The target was prefoldin subunit beta from Archaea: MATMDKRQQFSGMVQEHQAITQQIAALQGQLSELEATVDYVKSQPEDRAIYRNAGAVLVEVDDRASLQNDLKSTIERVSLALERYVTRENEIKSAYETLAKELEGSK

The starting antibody Fv, with its heavy chain (HC) and light chain (LC) each numbered sequentially, was: VH: QVQLQQSGAELVKPGASVKLSCKASGYFFTEYYMHWVKQRPGQGLEWIGEIYPGDGDTNYNQIFEGKATLTVDKSSTTAYLQLSSLTSEDSAVYYCARRDPHTNAMDYWGQGTSVTVSS VL: DIVMTQSPSSLTVTAGEKVTMTCKSSQSLEGEWRRRRRRTWYQQIPGQPPKLLIYWGKLRQSGVPDRFTGSGSGTDFTLTISSVQAEDLAVYYCQNAGNGGYTFGVGTKLELK

Co-folded model of the target and the binder:
């Protein structure tokens, strides 16, 4: 009974950890794309038209400085979210590693 | 509780080889990188290399290529550092350290193994 | 090839003082969030193995007191101890983790008067 309780607890921790690692990967990909976008916009000639998605259409950006500020703000917001997920992942992994050792060390 | 238990001190002669071990327990050995770090007396930390036990892939600091060889034994959850052609410059404490690929940090370290090369 | 410059090499302070130490890494072509995730700090108390303090530039490892703060921008990053205590006597190492390797700074030795 106690061993079954710890196994159920461990399974739940593994499932939460898997969900968190998937979210971490998604946010890392989003940040990479956003930072590449910032660099790409910076590299465009001043007179080049730049477009952004607006649902089913592309809309011309009328103010590059505003776009750059919006991108950097989004990067910071996503970065803060990523930090929260990584912190939680680190907390969960310590807990399930402890429980895994207890299950291995049962005599 | 994560533990990295390293093998005991070595007193060896110049020109010899030595193989140090790092026994890992309390975690899933193949999910984390294992690193080796050298520290000469009174000096800083010097990264030797890493190995991923999941596939055995290695990456070395260039200055240790030809000097250091990293291997693992998954069945015993043990990592090894082999040092060849020993000189007095190899006298140091050698640490193993686990790195979590998510935090990208060496979060657990072994107690260190002292290697003394004397003629 | 990543070169790490850590300064100062030593600090001597009175308990309760605020200290700051700095690392600079050589050039990187990557974005700031990737640089941030490489900025790592370790503490080594004499006679002990190193211990992780800070990862991802500012995130404290479990069990690390709030007085330890990491920060940085670009290739420069800092560790600040807001009120130094006696148990903080150690050498502190920065690291640029995973940019071609896992190179450590040379260390900053913290001594108490």
């Amino acid at each position: 009974m106690a061993t079954m309780d710890k196994r159920q607890q461990f399974s739940g921790m593994v499932q939460e950890h898997q969900a968190i690692t998937q979210q971490i990967a998604a946010l890392q990909g989003q940040l990479s794309e956003l930072e590449a976008t910032v660099d790409y916009v910076k590299s465009q000639p001043e007179d080049r038209a730049i477009y952004r998605n607006a649902g089913a259409v592309l809309v011309e950006v009328d103010d590059r400085a505003s776009l750059q500020n919006d991108l950097k703000s989004t990067i910071e917001r996503v970065s803060l979210a990523l930090e929260r997920y990584v912190t939680r992942e680190n907390e969960i992994k310590s807990a399930y590693e402890t429980l895994a050792k207890e299950l291995e060390g049962s005599k | 509780q994560v533990q990295l238990q390293q093998s005991g001190a070595e007193l060896v002669k110049p020109g010899a080889s030595v193989k140090l071990s790092c026994k890992a327990s309390g975690y899933f050995f193949t999910e984390y990188y294992m690193h080796w770090v050298k520290q000469r007396p009174g000096q800083g930390l010097e990264w030797i290399g890493e190995i991923y036990p999941g596939d055995g892939d290695t990456n070395y600091n260039q200055i240790f290529e030809g000097k250091a060889t990293l291997t693992v034994d998954k069945s015993s959850t043990t990592a090894y550092l082999q040092l060849s052609s020993l000189t007095s410059e190899d006298s140091a404490v050698y640490y193993c350290a686990r790195r979590d690929p998510h935090t990208n940090a060496m979060d657990y370290w072994g107690q260190g193994t002292s290697v003394t090369v004397s003629s | 090839d990543i070169v790490m410059t850590q300064s100062p090499s030593s600090l001597t302070v009175t308990a309760g003082e605020k200290v700051t130490m700095t690392c600079k890494s050589s050039q990187s072509l990557e974005g700031e969030w990737r640089r941030r995730r490489r900025r790592t700090w370790y503490q080594q108390i004499p006679g002990q193995p190193p211990k992780l303090l800070i990862y991802w530039g500012k995130l404290r490892q479990s069990g690390v007191p709030d007085r330890f703060t990491g920060s940085g921008s670009g290739t420069d990053f800092t560790l600040t101890i807001s009120s130094v205590q006696a148990e903080d006597l150690a050498v502190y190492y920065c690291q640029n983790a995973g940019n071609g390797g896992y190179t450590f700074g040379v260390g900053t030795k913290l001594e108490l008067k």

Every structure and outcome here reflects a computed view of the interface, not a laboratory measurement.

The first variant combined HC D100N and D107E with LC G57A and N99K. Both aspartates, in CDR-H3, had formed salt bridges with target Lys93, while the LC residues had no steady contact. Introducing these replacements brought a large decline in predicted binding. The variant could not be placed reliably on the target. Losing the charge at HC 100 was a plausible cause, though it was not isolated.

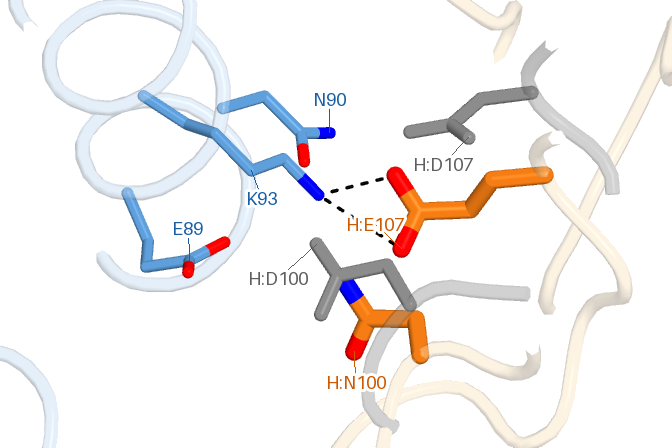
HC D100N and D107E near target Glu89, Asn90 and Lys93, with old side chains gray, new ones orange and target residues blue. Throughout, dashed lines are the polar contacts of just the one model drawn; the discussion ignores those that don't recur across predictions.

The next variant carried HC F28S, D100G and D107T with LC W56Y. Besides the aspartates facing target Lys93, this altered HC Phe28, which lay against target Phe10 and Tyr96, and LC Trp56, which covered target Leu82, Glu83 and Val86. The modelled complex was strongly destabilized. No dependable binding geometry emerged, probably because charge pairing and aromatic surface were reduced together.

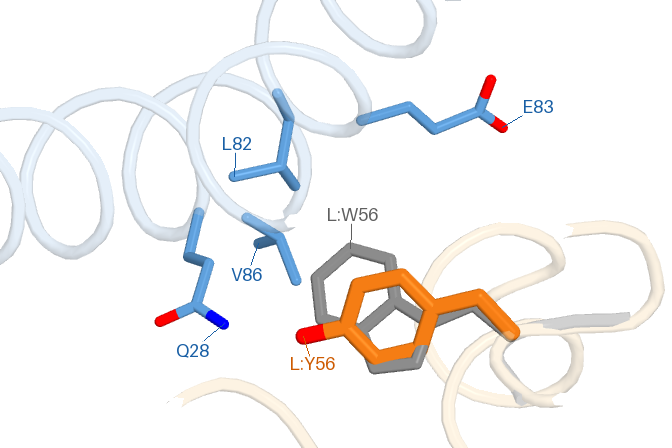
LC W56Y, overlaid on the parent's pose, with target Leu82, Glu83 and Val86.

HC Y32N and D107P were then tried with LC Y55N and K58R. HC Tyr32 and LC Tyr55 had hydrogen-bonded to target Glu97 and Asn90, respectively, while HC Asp107 and LC Lys58 had paired with target Lys93 and Glu83. Relative to the parent, the predicted interaction was weaker. LC Arg58 reached target Glu76, Ser79 and Glu83, but the other new residues made no steady contact, and HC Arg98 and Asp100 lost their salt bridges. The arginine's gains apparently could not offset these losses.

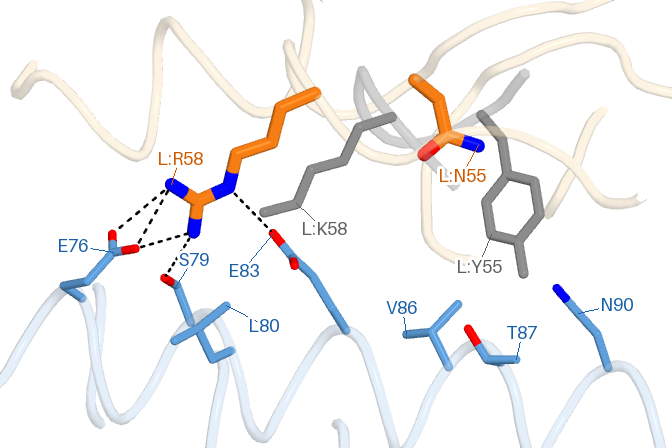
LC K58R and Y55N near target Glu76, Ser79, Glu83 and Asn90.

HC D107E returned, now with LC G57V and S62A in CDR-L2. Of the old residues, only the aspartate had a steady partner, target Lys93. With these replacements, the binder was predicted to bind more tightly, and the variant became the parent. HC Glu107 kept the salt bridge, and neither new LC residue engaged the target. Elsewhere, HC His102 shifted toward target Ile24, and LC Trp33 gained target Glu76 and Ser79. The longer acid may have allowed a better seating, but credit belonged to the set.

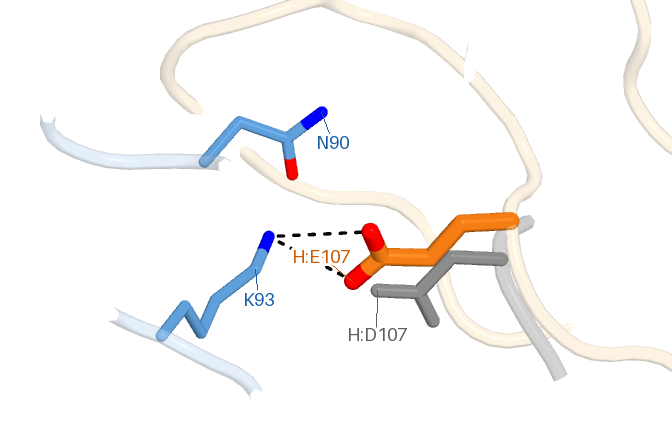
HC D107E beside target Asn90 and Lys93.

HC H102W and E107W put tryptophans into CDR-H3, where the histidine had rested on target Ile24 and the glutamate had paired with target Lys93. According to the structural model, binding decreased sharply. The variant's position on the target was uncertain. Tryptophan cannot form a salt bridge, and the bulky rings may also have crowded the loop.

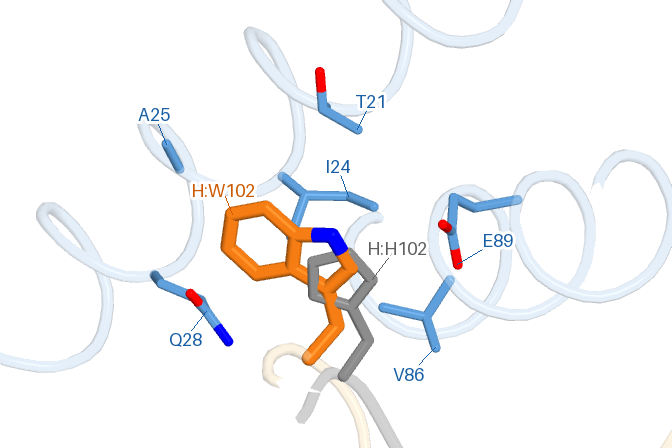
HC H102W with target Thr21, Ile24, Gln28 and Glu89.

Another variant joined HC G26A to LC L29K, R34Q and L59K. HC Gly26 had grazed target Glu97 and Lys101, and LC Leu29 target Lys42; LC Arg34 and Leu59 had lain against target Glu35 and Glu83, respectively. These replacements greatly weakened predicted affinity. No reliable complex was obtained. Glutamine removed a positive charge from an acidic neighbourhood, one possible reason among several.

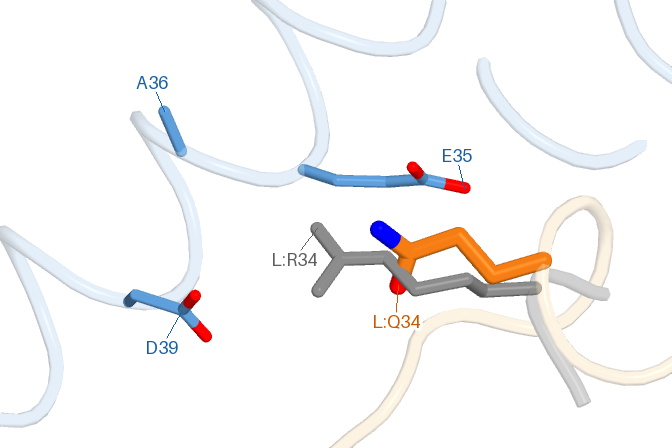
LC R34Q, superimposed on the parent's pose, near target Glu35 and Asp39.

LC L29P was paired with LC Y55G. The leucine had only brushed target Lys42, while the framework tyrosine had hydrogen-bonded to target Asn90. The result was a steep decline in modelled binding. The model found no convincing placement. Glycine erased the tyrosine's ring and hydroxyl, and proline may have distorted CDR-L1.

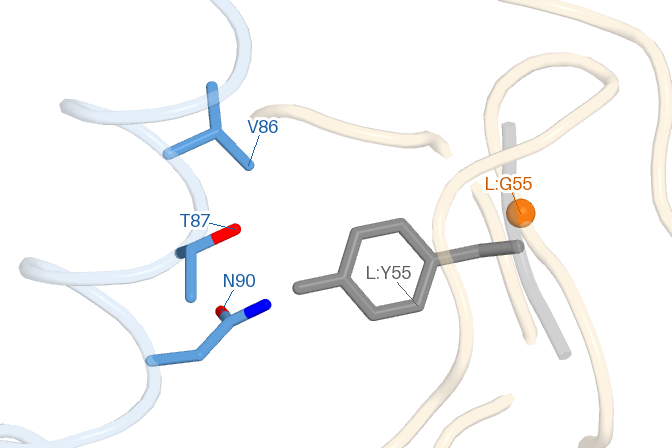
LC Y55G facing target Val86, Thr87 and Asn90.

HC F28W and R98Q came next, with LC R34Q. HC Phe28 had contacted target Tyr96, HC Arg98 had formed a salt bridge with target Glu97, and LC Arg34 had leaned on target Glu35. The predicted complex was much less stable. HC Trp28 still met target Tyr96, but the glutamines only skimmed the surface, and HC Tyr32 lost its hydrogen bond to target Glu97. Neutral amides seemed poor substitutes for arginines facing acids.

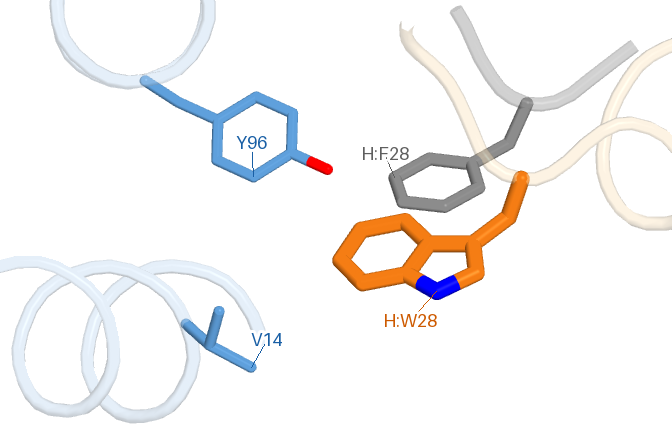
HC F28W near target Val14 and Tyr96.

HC E107W was tried again, this time with LC K58W. The glutamate had paired with target Lys93, whereas the lysine by now made only glancing contact with target Glu83. Against the parent, the computed interaction was far weaker. Its geometry was unresolved. Both variants with HC Trp107 had now fared badly, consistent with a need for an acid there, though each carried another tryptophan.

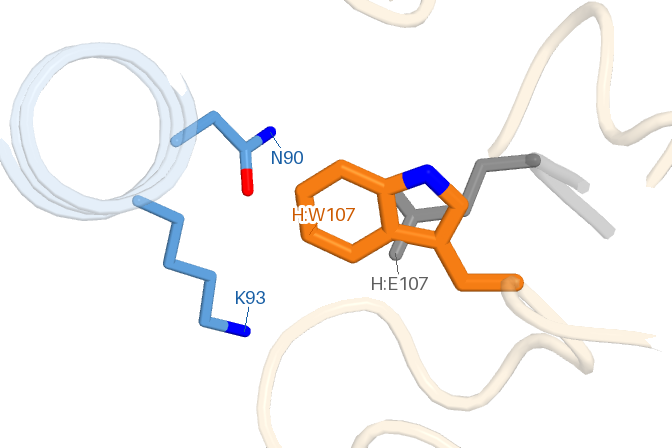
HC E107W next to target Asn90 and Lys93.

HC P53S, in CDR-H2, was combined with LC K58S. The proline had no steady partner, and the lysine had just brushed target Glu83. In the prediction, the binder appeared to hold the target more tightly, so both replacements were carried forward in a new parent. Neither serine made a steady contact, leaving the gain unexplained, but the lysine was evidently dispensable.

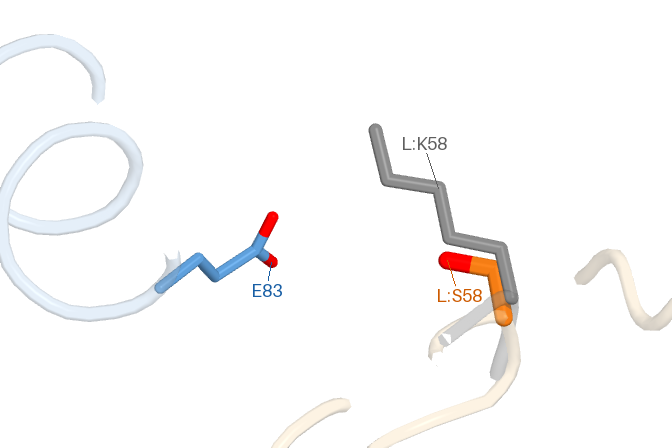
LC K58S near target Glu83.

The following variant made HC D100N and E107D with LC R36Y. Both acids had bridged to target Lys93, and the arginine had lightly touched target Glu83. The model indicated a large decrease in binding. HC Asn100 hydrogen-bonded to target Glu89 and LC Tyr36 to target Glu83, but the shorter HC Asp107 had no steady contact. LC Trp33 also slid back toward target Leu31 and Glu35. The new hydrogen bonds probably could not compensate for leaving target Lys93 without its acidic partners.

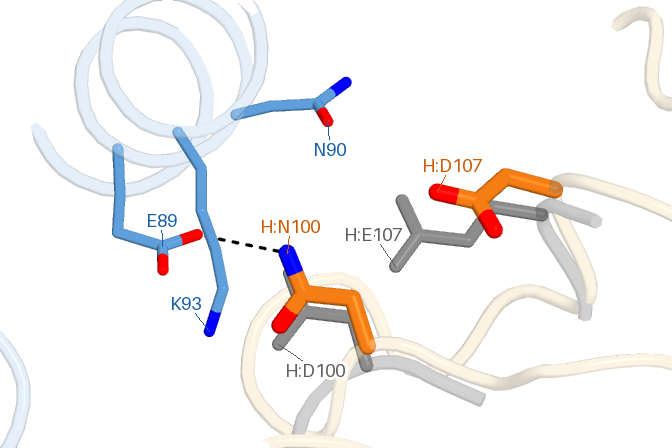
HC D100N and E107D around target Glu89, Asn90 and Lys93.

HC Y32Q and D100T were tested with LC L29D and R36H. HC Tyr32 had hydrogen-bonded to target Glu97 and HC Asp100 had paired with target Lys93; the LC residues had grazed target Lys42 and Glu83. Predicted affinity fell substantially. No trustworthy arrangement was found. As with asparagine and glycine, threonine at HC 100 lacked the charge to pair with the lysine, a likely contributor.

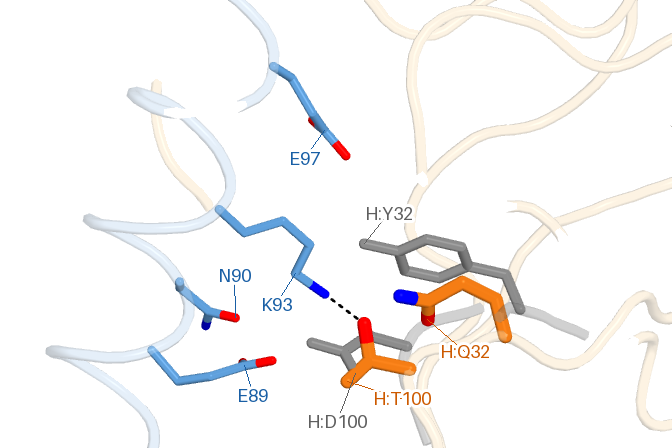
HC D100T and Y32Q with target Glu89, Lys93 and Glu97.

LC R38K and N99K altered CDR-L1 and CDR-L3 residues that had no steady contact with the target. Introducing them gave essentially no shift in predicted binding, and the parent was retained. Neither lysine engaged the target, which probably explained the tolerance. This also made LC N99K a less likely cause of the first variant's decline.

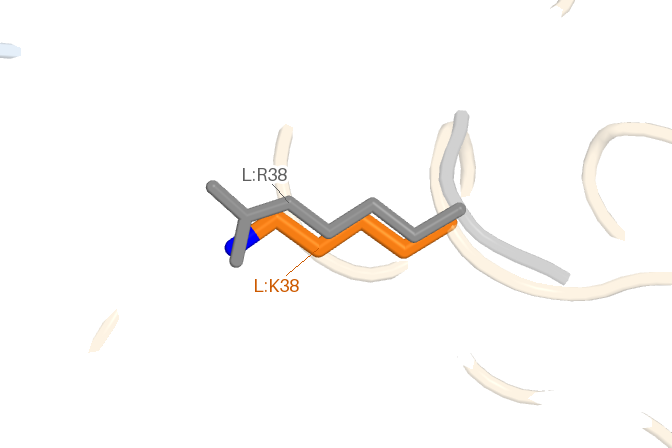
LC R38K, with no target residue close enough to be drawn.

HC Y27A and Y32W were combined with LC R37I and L59D. Both tyrosines had contacted target Glu97, LC Arg37 had formed a salt bridge with target Glu35, and LC Leu59 had rested against target Glu83. The computed complex was severely destabilized. The binder had no well-defined placement. Isoleucine removed a charge pair and aspartate put an acid beside an acid, either of which could have contributed.

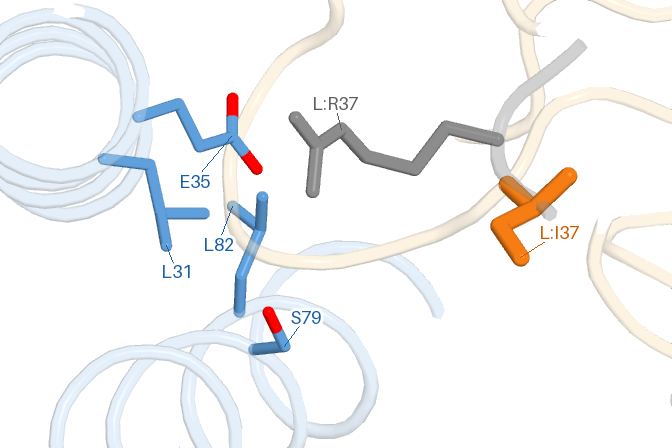
LC R37I, laid onto the parent's pose, near target Leu31, Glu35, Ser79 and Leu82.

HC G26S and Y32H were made with LC W33N. The glycine had skimmed target Glu97, the tyrosine had hydrogen-bonded to it, and the tryptophan had spread across target Ile75, Glu76, Ser79 and Leu80. Compared with the parent, the modelled interaction was weaker. HC Ser26 made no steady contact, HC His32 bonded to target Lys93 instead, and LC Asn33 touched the target only lightly. A small amide probably could not replace the broad indole face.

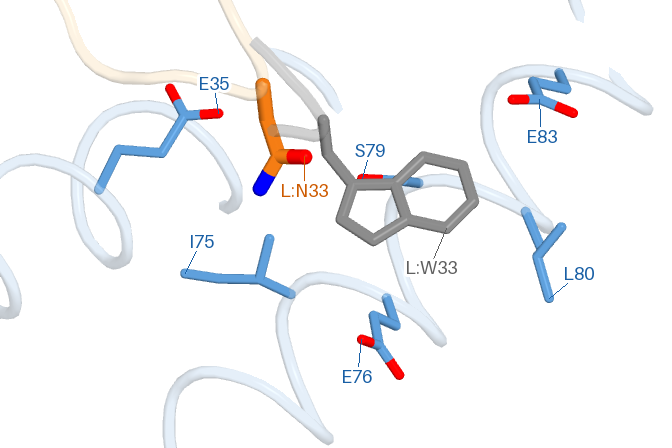
LC W33N among target Ile75, Glu76, Ser79 and Leu80.

A further variant carried HC Y27W, F28P and T103S with LC L59F. The old residues had met target Glu97, Tyr96, Val86 (lightly) and Glu83, in that order. With these replacements, the binder was expected to bind far less tightly. It could not be positioned with confidence. Proline may have bent CDR-H1, or the larger rings may have fitted poorly.

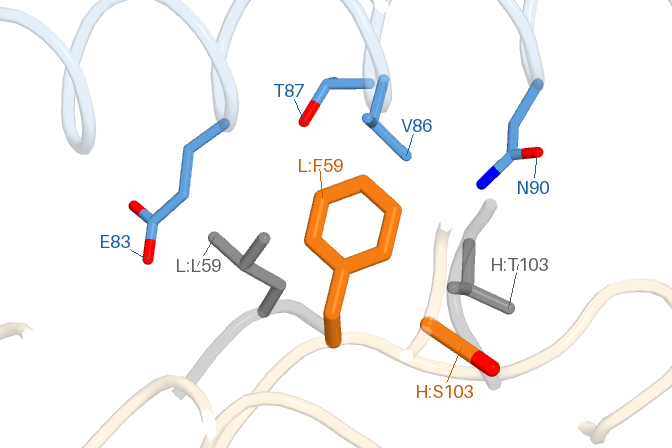
LC L59F and HC T103S near target Glu83, Val86, Thr87 and Asn90.

HC E107Q was joined to LC R34K and W56M. The glutamate had paired with target Lys93, the arginine had contacted target Glu35 and bridged to Asp39, and the tryptophan had covered target Leu82, Glu83 and Val86. According to the model, binding dropped greatly. No clear binding mode remained. Although chemically modest, the replacements removed a charge, a guanidinium group and a flat ring, any of which might have mattered.

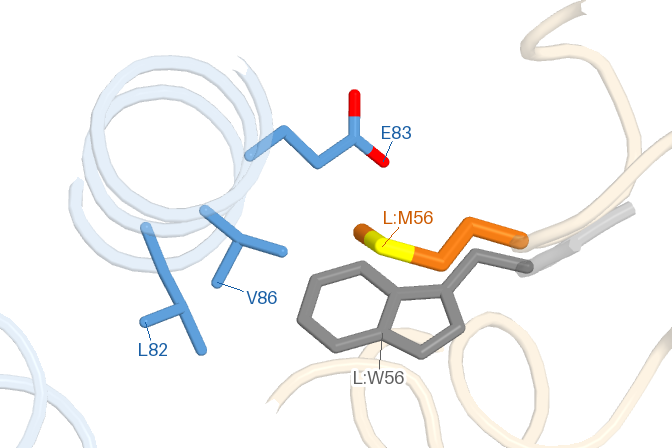
LC W56M, overlaid on the parent's pose, against target Leu82, Glu83 and Val86.

HC H102K, A105T and Y108E were tried with LC E30D. Only the histidine had steady contacts, lying against target Ile24 and hydrogen-bonding to target Glu89. These replacements improved predicted affinity and were kept. HC Lys102 retained the contact with target Ile24, formed a salt bridge with Glu89 and made a backbone hydrogen bond with Gln28, despite the nearby positive charge of target Lys93. The other new residues stayed out of steady contact, while HC Tyr32 and LC Ala62 gained hydrogen bonds to target Lys93 and Asn90, respectively. The lysine, with its hydrocarbon stem and charged tip, was the likeliest contributor, though it was never tested alone.

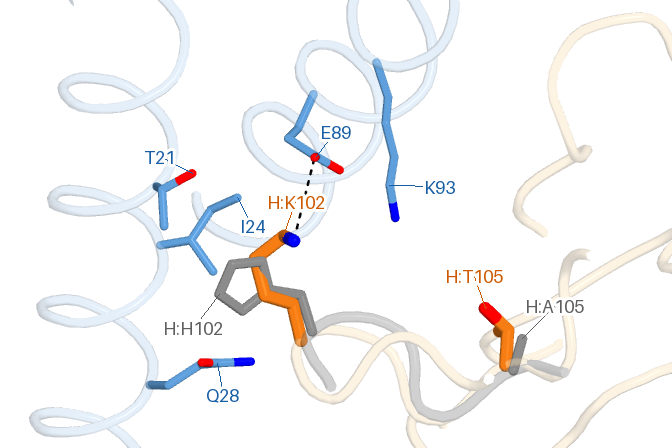
HC H102K and A105T with target Ile24, Gln28, Glu89 and Lys93.

This variant was the best overall, predicted to bind far better than the start and with a confidently modelled interface. It carried HC P53S, H102K, A105T, D107E and Y108E, and LC E30D, G57V, K58S and S62A: VH: QVQLQQSGAELVKPGASVKLSCKASGYFFTEYYMHWVKQRPGQGLEWIGEIYSGDGDTNYNQIFEGKATLTVDKSSTTAYLQLSSLTSEDSAVYYCARRDPKTNTMEEWGQGTSVTVSS VL: DIVMTQSPSSLTVTAGEKVTMTCKSSQSLDGEWRRRRRRTWYQQIPGQPPKLLIYWVSLRQAGVPDRFTGSGSGTDFTLTISSVQAEDLAVYYCQNAGNGGYTFGVGTKLELK

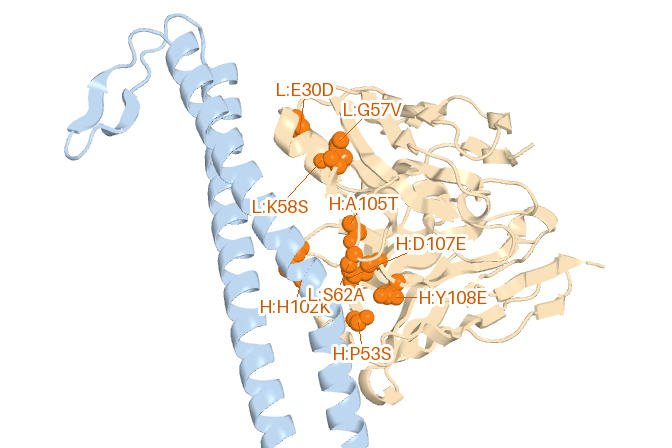
The final complex, with the target pale blue, the binder pale orange and side chains that differ from the start as orange spheres.

Because replacements always came in groups, the lessons for single positions remained inferences. The predictions favored matching the charges along the target's helices. Target Lys93 was best served by acids, HC Asp100 and Glu107. The target's acids took positive partners: HC Lys102 for Glu89, HC Arg98 for Glu97, and LC Arg37 and Arg34 for Glu35 and Asp39. HC Tyr32 added hydrogen bonds to target Lys93 and Glu97.

The predictions also favored broad rings against the helix faces, with LC Trp33 over target Ile75, Glu76, Ser79 and Leu80, and LC Trp56 over target Leu82, Glu83 and Val86. HC Phe28 and LC Leu59 supplied further nonpolar contact, while LC Gln61 and Ala62 hydrogen-bonded to target Asn90. The changes to avoid, in the model's view, were neutralizing the paired charges, shrinking the LC tryptophans, replacing HC Tyr32 or LC Tyr55, and adding tryptophan to CDR-H3.